The binder in these notes covers a broad surface of a peptidyl-prolyl cis-trans isomerase from Marispirochaeta, made up of several loops, an exposed strand edge and a short helix near the C-terminus. Structures and binding outcomes alike come from computation here, and none has been measured.

Target sequence: MKIAQDTVVFIDYILNDGDGNLLEKSDREENFAYLHGYGQLPTKLEEALEGKEAGARVQVSLSPEEGFGDRDEKQIISVPRDRFPEDEEIVNGLQVEAETDHGHQVFTIIDIQDNTVTLDGNHPYAGVDLDFDVTVAQVRAATEEELDHGHVHTGDHHH

Starting binder, an 86-residue miniprotein: MSYREIYEFVERFGEDLSELGISFEDLKEVIENAKETGLPMVFHAEESEEDVYVYAYYFESNGYPRINLSFRDEEGRLLNMFHLKL

In silico complex, binder last:
Amino acid sequence: MKIAQDTVVFIDYILNDGDGNLLEKSDREENFAYLHGYGQLPTKLEEALEGKEAGARVQVSLSPEEGFGDRDEKQIISVPRDRFPEDEEIVNGLQVEAETDHGHQVFTIIDIQDNTVTLDGNHPYAGVDLDFDVTVAQVRAATEEELDHGHVHTGDHHH
Amino acid sequence: MSYREIYEFVERFGEDLSELGISFEDLKEVIENAKETGLPMVFHAEESEEDVYVYAYYFESNGYPRINLSFRDEEGRLLNMFHLKL
């Protein structure tokens, strides 16, 4: 079966940045599954998978505009070191969660000094060139239950 | 796409949200927080024996709004993802 609208697609993927550093990969024992044609994946990736079959290997590069958008340098902030317990080990690259006036926000630690910790509030993939290496493991038609009850409105975003 | 439509899509094809203890209001709130701030927001579902983290990230690119929803376990393994055009 070829990948098309209303197919369920099972993939294995490796995601690297533009310098070849590993960002993420699928679990060895489980495929990632998505419903094709509803914008679950970045558009360029979904388009590259259209018409492929099980066993196909697809390599797609996304710019930030095609992926997770741009960085906002205003999201780099400094907080007092004492916001972190002295007995807690923190390192650069560690993701931390903080409660803000707008809910629980995710930050990445990017610099640690004696009295100050610098946090990056951007999404980790913001401003990143993304290199997907995808293998199609299985393609099947979506069931009537998958299509009928959870009706999806993928194109209804208007000004 | 309405919050109800997003919730139903995720439940139909992604995760059984009610078994994970993720209500419609929980999902709506994390998405609203992401839209209001443009920053990555998280909700931790603790109702089952398995911890699931729901990450919401709203951004605009070339004038088009988008939302990424990522469902991860406590080890950071991606359980499901939705990268929707709004």

Each step mutates the template, meaning the best design so far. Mutations always refer to binder residues.

## Step 1: F13Y, L39S, Y57W, H83F

Placed in the starting design, these mutations seem to favor predicted binding. On the first helix, Y13 keeps target L35 and trades V8 and Y34 for Y38 and L147. Loop residue S39 hydrogen-bonds to target Q75, Q105 and G121, suiting this polar patch. On the sheet, W57 extends its reach from target F68 and H123 to N122 and A126, while F83 retains packing against target L41, P42 and F68. No mutation can be credited alone, and all enter the template.

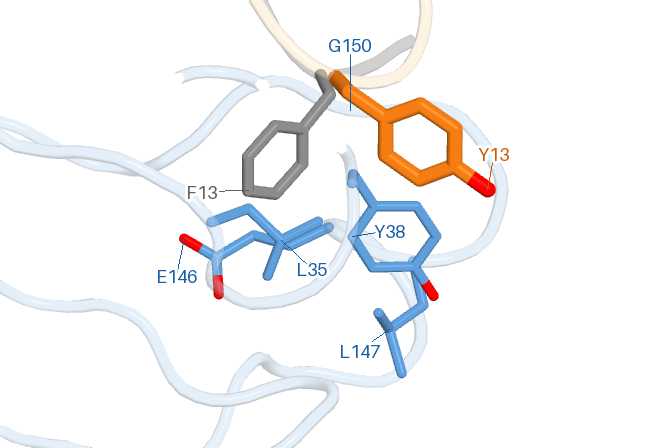
F13Y near target L35, Y38 and L147, with the old binder overlaid on the new pose (old side chain gray, new orange, target blue). In every panel, a dashed line is a polar contact in that particular model; the discussion ignores those that don't recur across predictions.

## Step 2: N33E, E50D

Predicted binding holds roughly steady, and the template stays. On the second helix, E33 still touches target H102 but loses the hydrogen bond to its backbone, which is apparently dispensable. Loop position 50 makes no lasting contact either way.

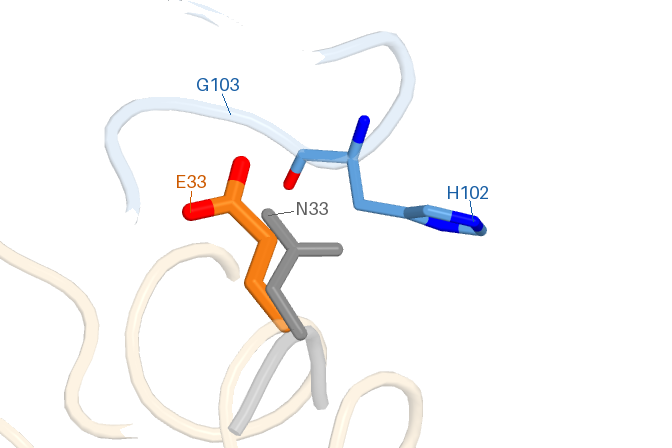
N33E beside target H102 and G103.

## Step 3: S39R, N80G

This variant is predicted to lower affinity and is dropped. R39 still hydrogen-bonds to target Q75 and Q105 but loses G121, while G80, on the last strand, gives up a hydrogen bond to target Q40. Either loss could matter, as could glycine's poor fit in strands.

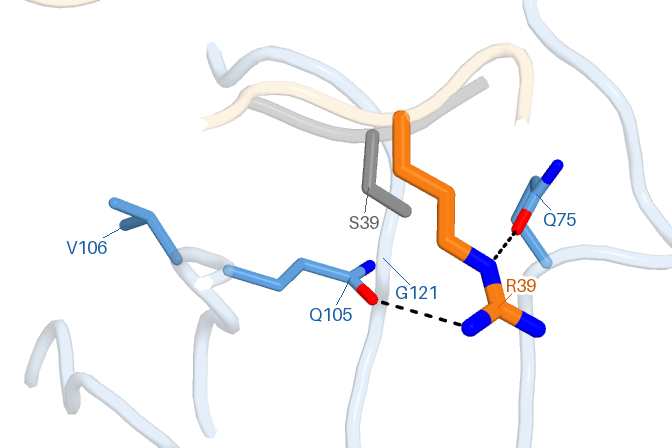
S39R among target Q75, Q105, V106 and G121.

## Step 4: E36K, P40L

In the model, this pair appears favorable to binding, and both mutations join the template. Helical K36 loses contact with target H102. In the loop, L40 keeps the backbone hydrogen bond to target V106 and adds one to G121. Leucine has the backbone NH that proline lacks, which plausibly explains the gain.

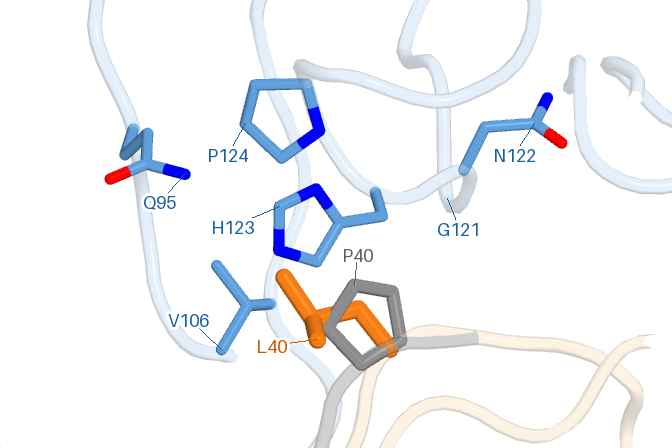
P40L near target V106, G121 and H123.

## Step 5: R12E, M41K, R72K, N80H

Predicted binding deteriorates sharply, so the template stands. E12 loses arginine's hydrogen bonds to the backbone of target L147 and D148, and puts negative charge near an acidic helix. On the sheet, K41 loses target G103 and H104, K72 loses the salt bridge to target E24, and H80 releases target Q40. The blame cannot be apportioned.

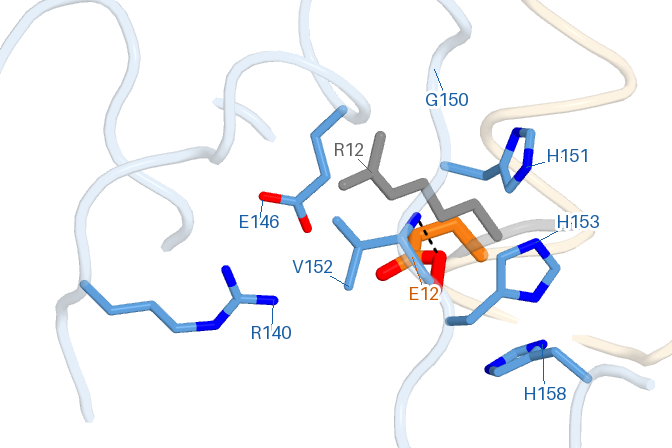
R12E near target E146, G150 and H151, with the old binder overlaid on the new pose.

## Step 6: D16Y, E19G, L20I, Y55P

The prediction marks this variant as strongly affinity-lowering, and it is discarded. The pose shifts. Loop residue Y16 meets target H151, while positions 19 and 20 stay off the interface. P55 loses tyrosine's contact with target V106, and a proline may also distort the second strand.

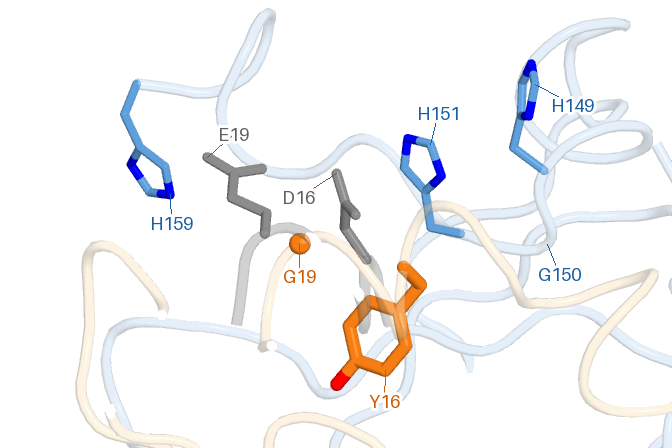
D16Y and E19G, with target H149, G150, H151 and H159.

## Step 7: D16P, F83L

These mutations seem unfavorable to predicted binding and are not kept. P16 touches H157 in the target's tail. L83 retains target P42 but loses L41, F68 and the backbone hydrogen bond to G39. Leucine is greasy, but probably too small to span this patch.

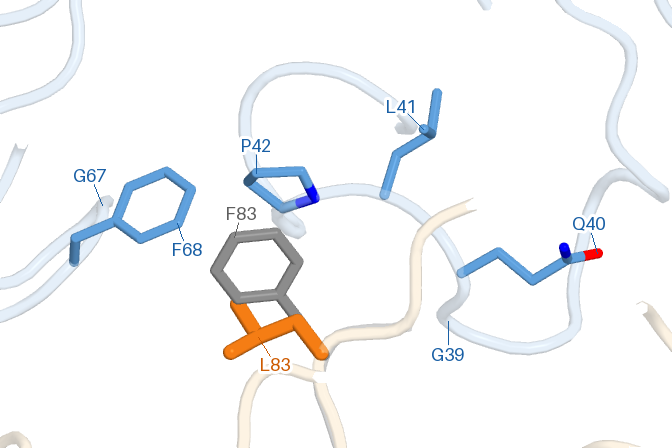
F83L facing target G39, L41, P42 and F68.

## Step 8: F9Y, D73N

Predicted binding improves, and the pair is carried forward. On the first helix, Y9 keeps its ring against target Y38 and adds a hydrogen bond to that residue's backbone. Binder Y13 also gains a backbone hydrogen bond with target Q40. The new hydroxyl is the likelier cause, since loop position 73 has no lasting contact, though neither mutation is tried alone.

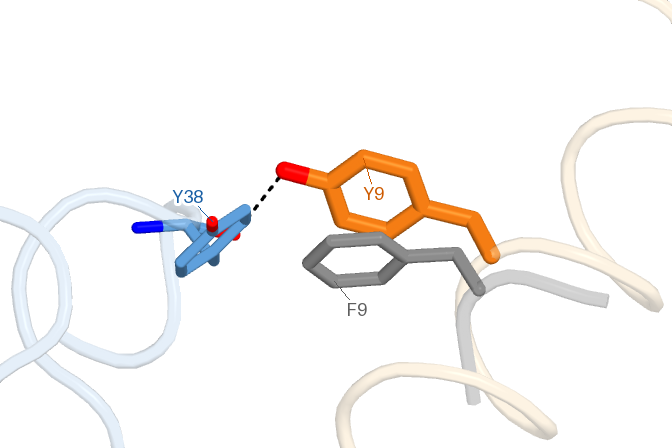
F9Y beside target Y38.

## Step 9: W57K, F83Q

This variant is computed to reduce affinity greatly and is set aside. K57 keeps only target H123. Q83 hydrogen-bonds to the backbone of target G67 but abandons L41, P42 and F68. Both rings previously lay against target F68, and flexible polar chains appear to be poor substitutes.

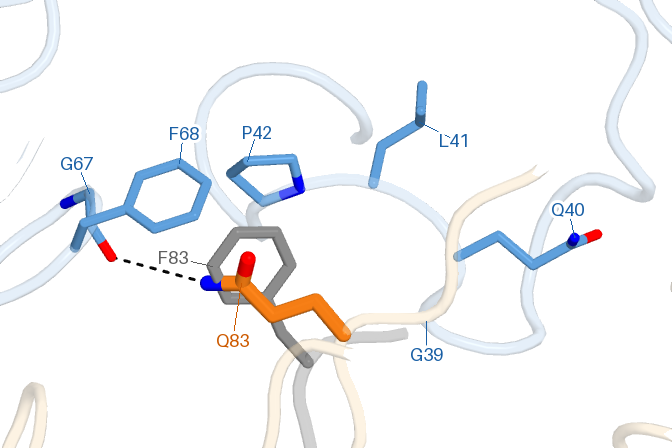
F83Q near target L41, P42, G67 and F68.

## Step 10: G14D, R72V

In the template, this pair is expected to hinder binding, so it is dropped. Helical G14 only grazes the target, and D14 makes no lasting contact. V72 cannot form the salt bridge to target E24, a likely cost, and binder Y13 loses its bond to target Q40.

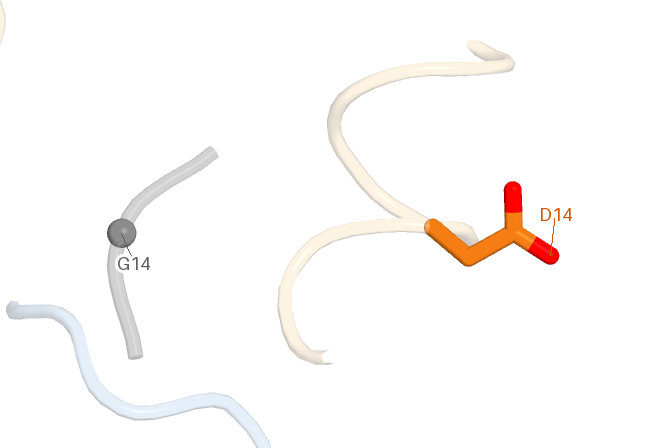
G14D, with the old binder overlaid on the new pose and no target residue close enough to draw.

## Step 11: L40M, N62Y

Modelled binding stays about level, leaving the template unchanged. M40 preserves the backbone bonds to target V106 and G121 and additionally touches P124. Loop residue Y62 holds target E65 as asparagine does. Both positions bond through their main chains, which may explain the tolerance.

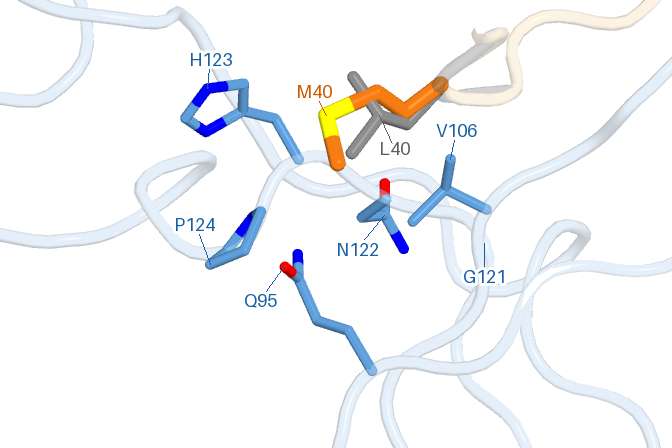
L40M near target V106, G121, H123 and P124.

## Step 12: F59Y, F83R

The model classes this variant as affinity-lowering, and it is not retained. On the second strand, Y59 keeps target F68 and G69 and adds a hydrogen bond to the G67 backbone. R83 keeps target G39 and P42 but loses L41 and F68. The missing ring at 83 is again the likelier problem.

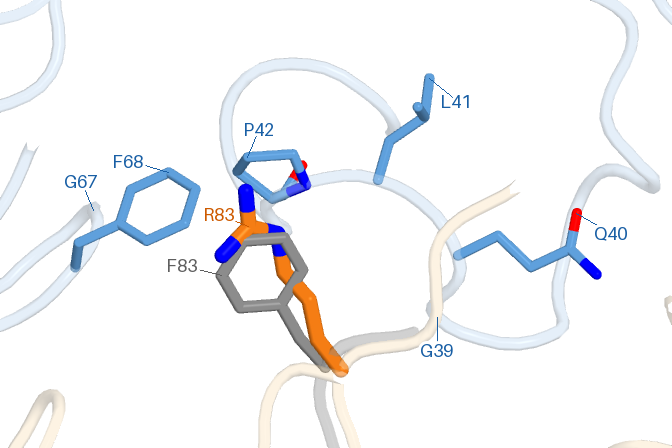
F83R facing target G39, L41, P42 and F68.

## Step 13: E11L, N62L

These mutations seem inconsequential for predicted binding, and the template stays. Helical position 11 merely brushes the target around G150, before and after. L62 keeps the backbone bond and packing with target E65, again suggesting that this side chain matters little.

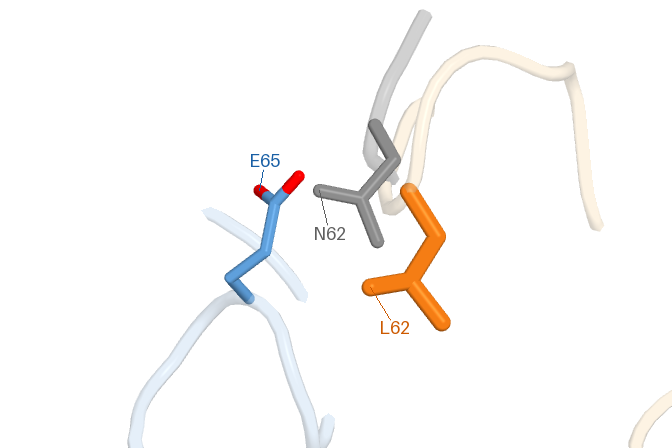
N62L beside target E65.

## Step 14: G14Q, Y55L, L78M, N80H

Predicted binding declines, and none is kept. Q14 makes no lasting contact, and binder Y13 loses its bond to target Q40, as it does with D14. L55 scarcely reaches target V106, suggesting that tyrosine's length is useful. Loop residue M78 keeps target F32, while position 80 remains marginal.

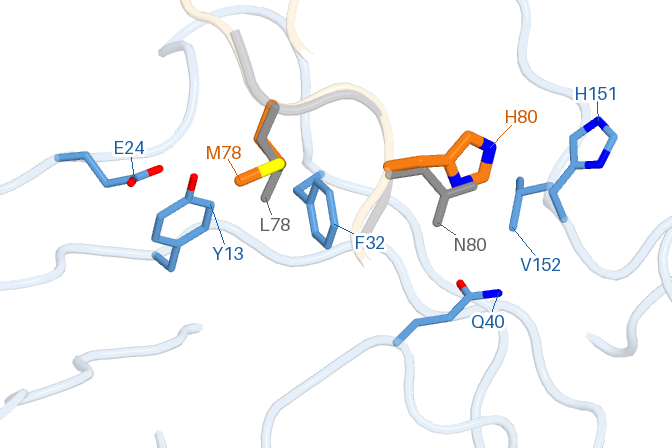
L78M and N80H, with target E24, F32 and Q40.

## Step 15: W57Q, L78F

This variant comes out much lower in predicted affinity and is discarded. Q57 preserves the hydrogen bond to target F68 and still touches F68 and H123, but loses N122 and A126. F78 meets target F32 much as leucine does. Tryptophan's broad surface therefore probably matters more than its hydrogen bond.

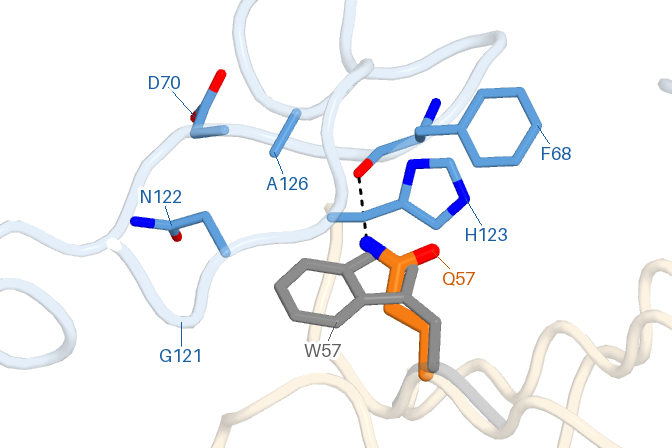
W57Q near target F68, N122, H123 and A126.

## Step 16: E15D, N33R, N68D, R72K

Together these appear highly unfavorable to modelled binding, and the template stands. Loop residue D15 loses a faint contact with target H151, and R33 largely withdraws from target H102. On the third strand, D68 gains a hydrogen bond to target H123 but sets a charge against target F68. K72 again fails to pair with target E24. No single cause is isolated.

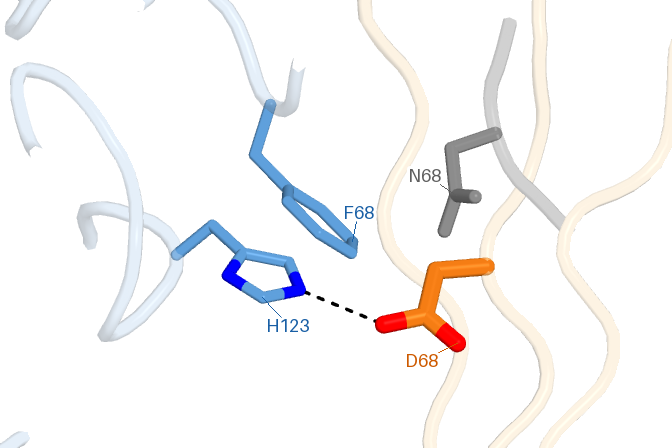
N68D beside target F68 and H123.

## What the target wants

The best design is that of step 8, predicted to bind far better than the start, with a confidently modelled interface. It carries F9Y, F13Y, E36K, L39S, P40L, Y57W, D73N and H83F.

Final sequence: MSYREIYEYVERYGEDLSELGISFEDLKEVIENAKKTGSLMVFHAEESEEDVYVYAWYFESNGYPRINLSFRNEEGRLLNMFFLKL

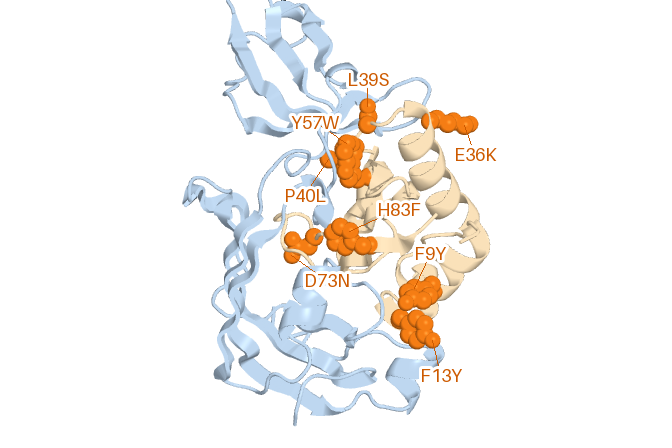
The final complex, with the target pale blue, the binder pale orange and side chains that differ from the start as orange spheres.

The predictions favor aromatic rings around target F68: tryptophan at binder position 57, reaching N122 and A126, and phenylalanine at 83, also covering L41 and P42. Near target Y38 they favor tyrosines at 9 and 13.

Along the target's strand edge, they favor a small polar residue at binder position 39 and leucine or methionine at 40, with the backbone free to hydrogen-bond. Binder M41, V42 and Y55 supply the neighboring packing against target H104 to V106. Binder R12 and R72 complement target D148 and E24, and lysine does not reproduce the E24 salt bridge. Positions 11, 50 and 62 tolerate the changes tried.

The predictions argue against replacing the rings at 57 and 83 with non-aromatic chains, removing those arginines, putting proline at 55 or enlarging G14. Since every step combines mutations, these preferences are inferences, firmest where several variants agree.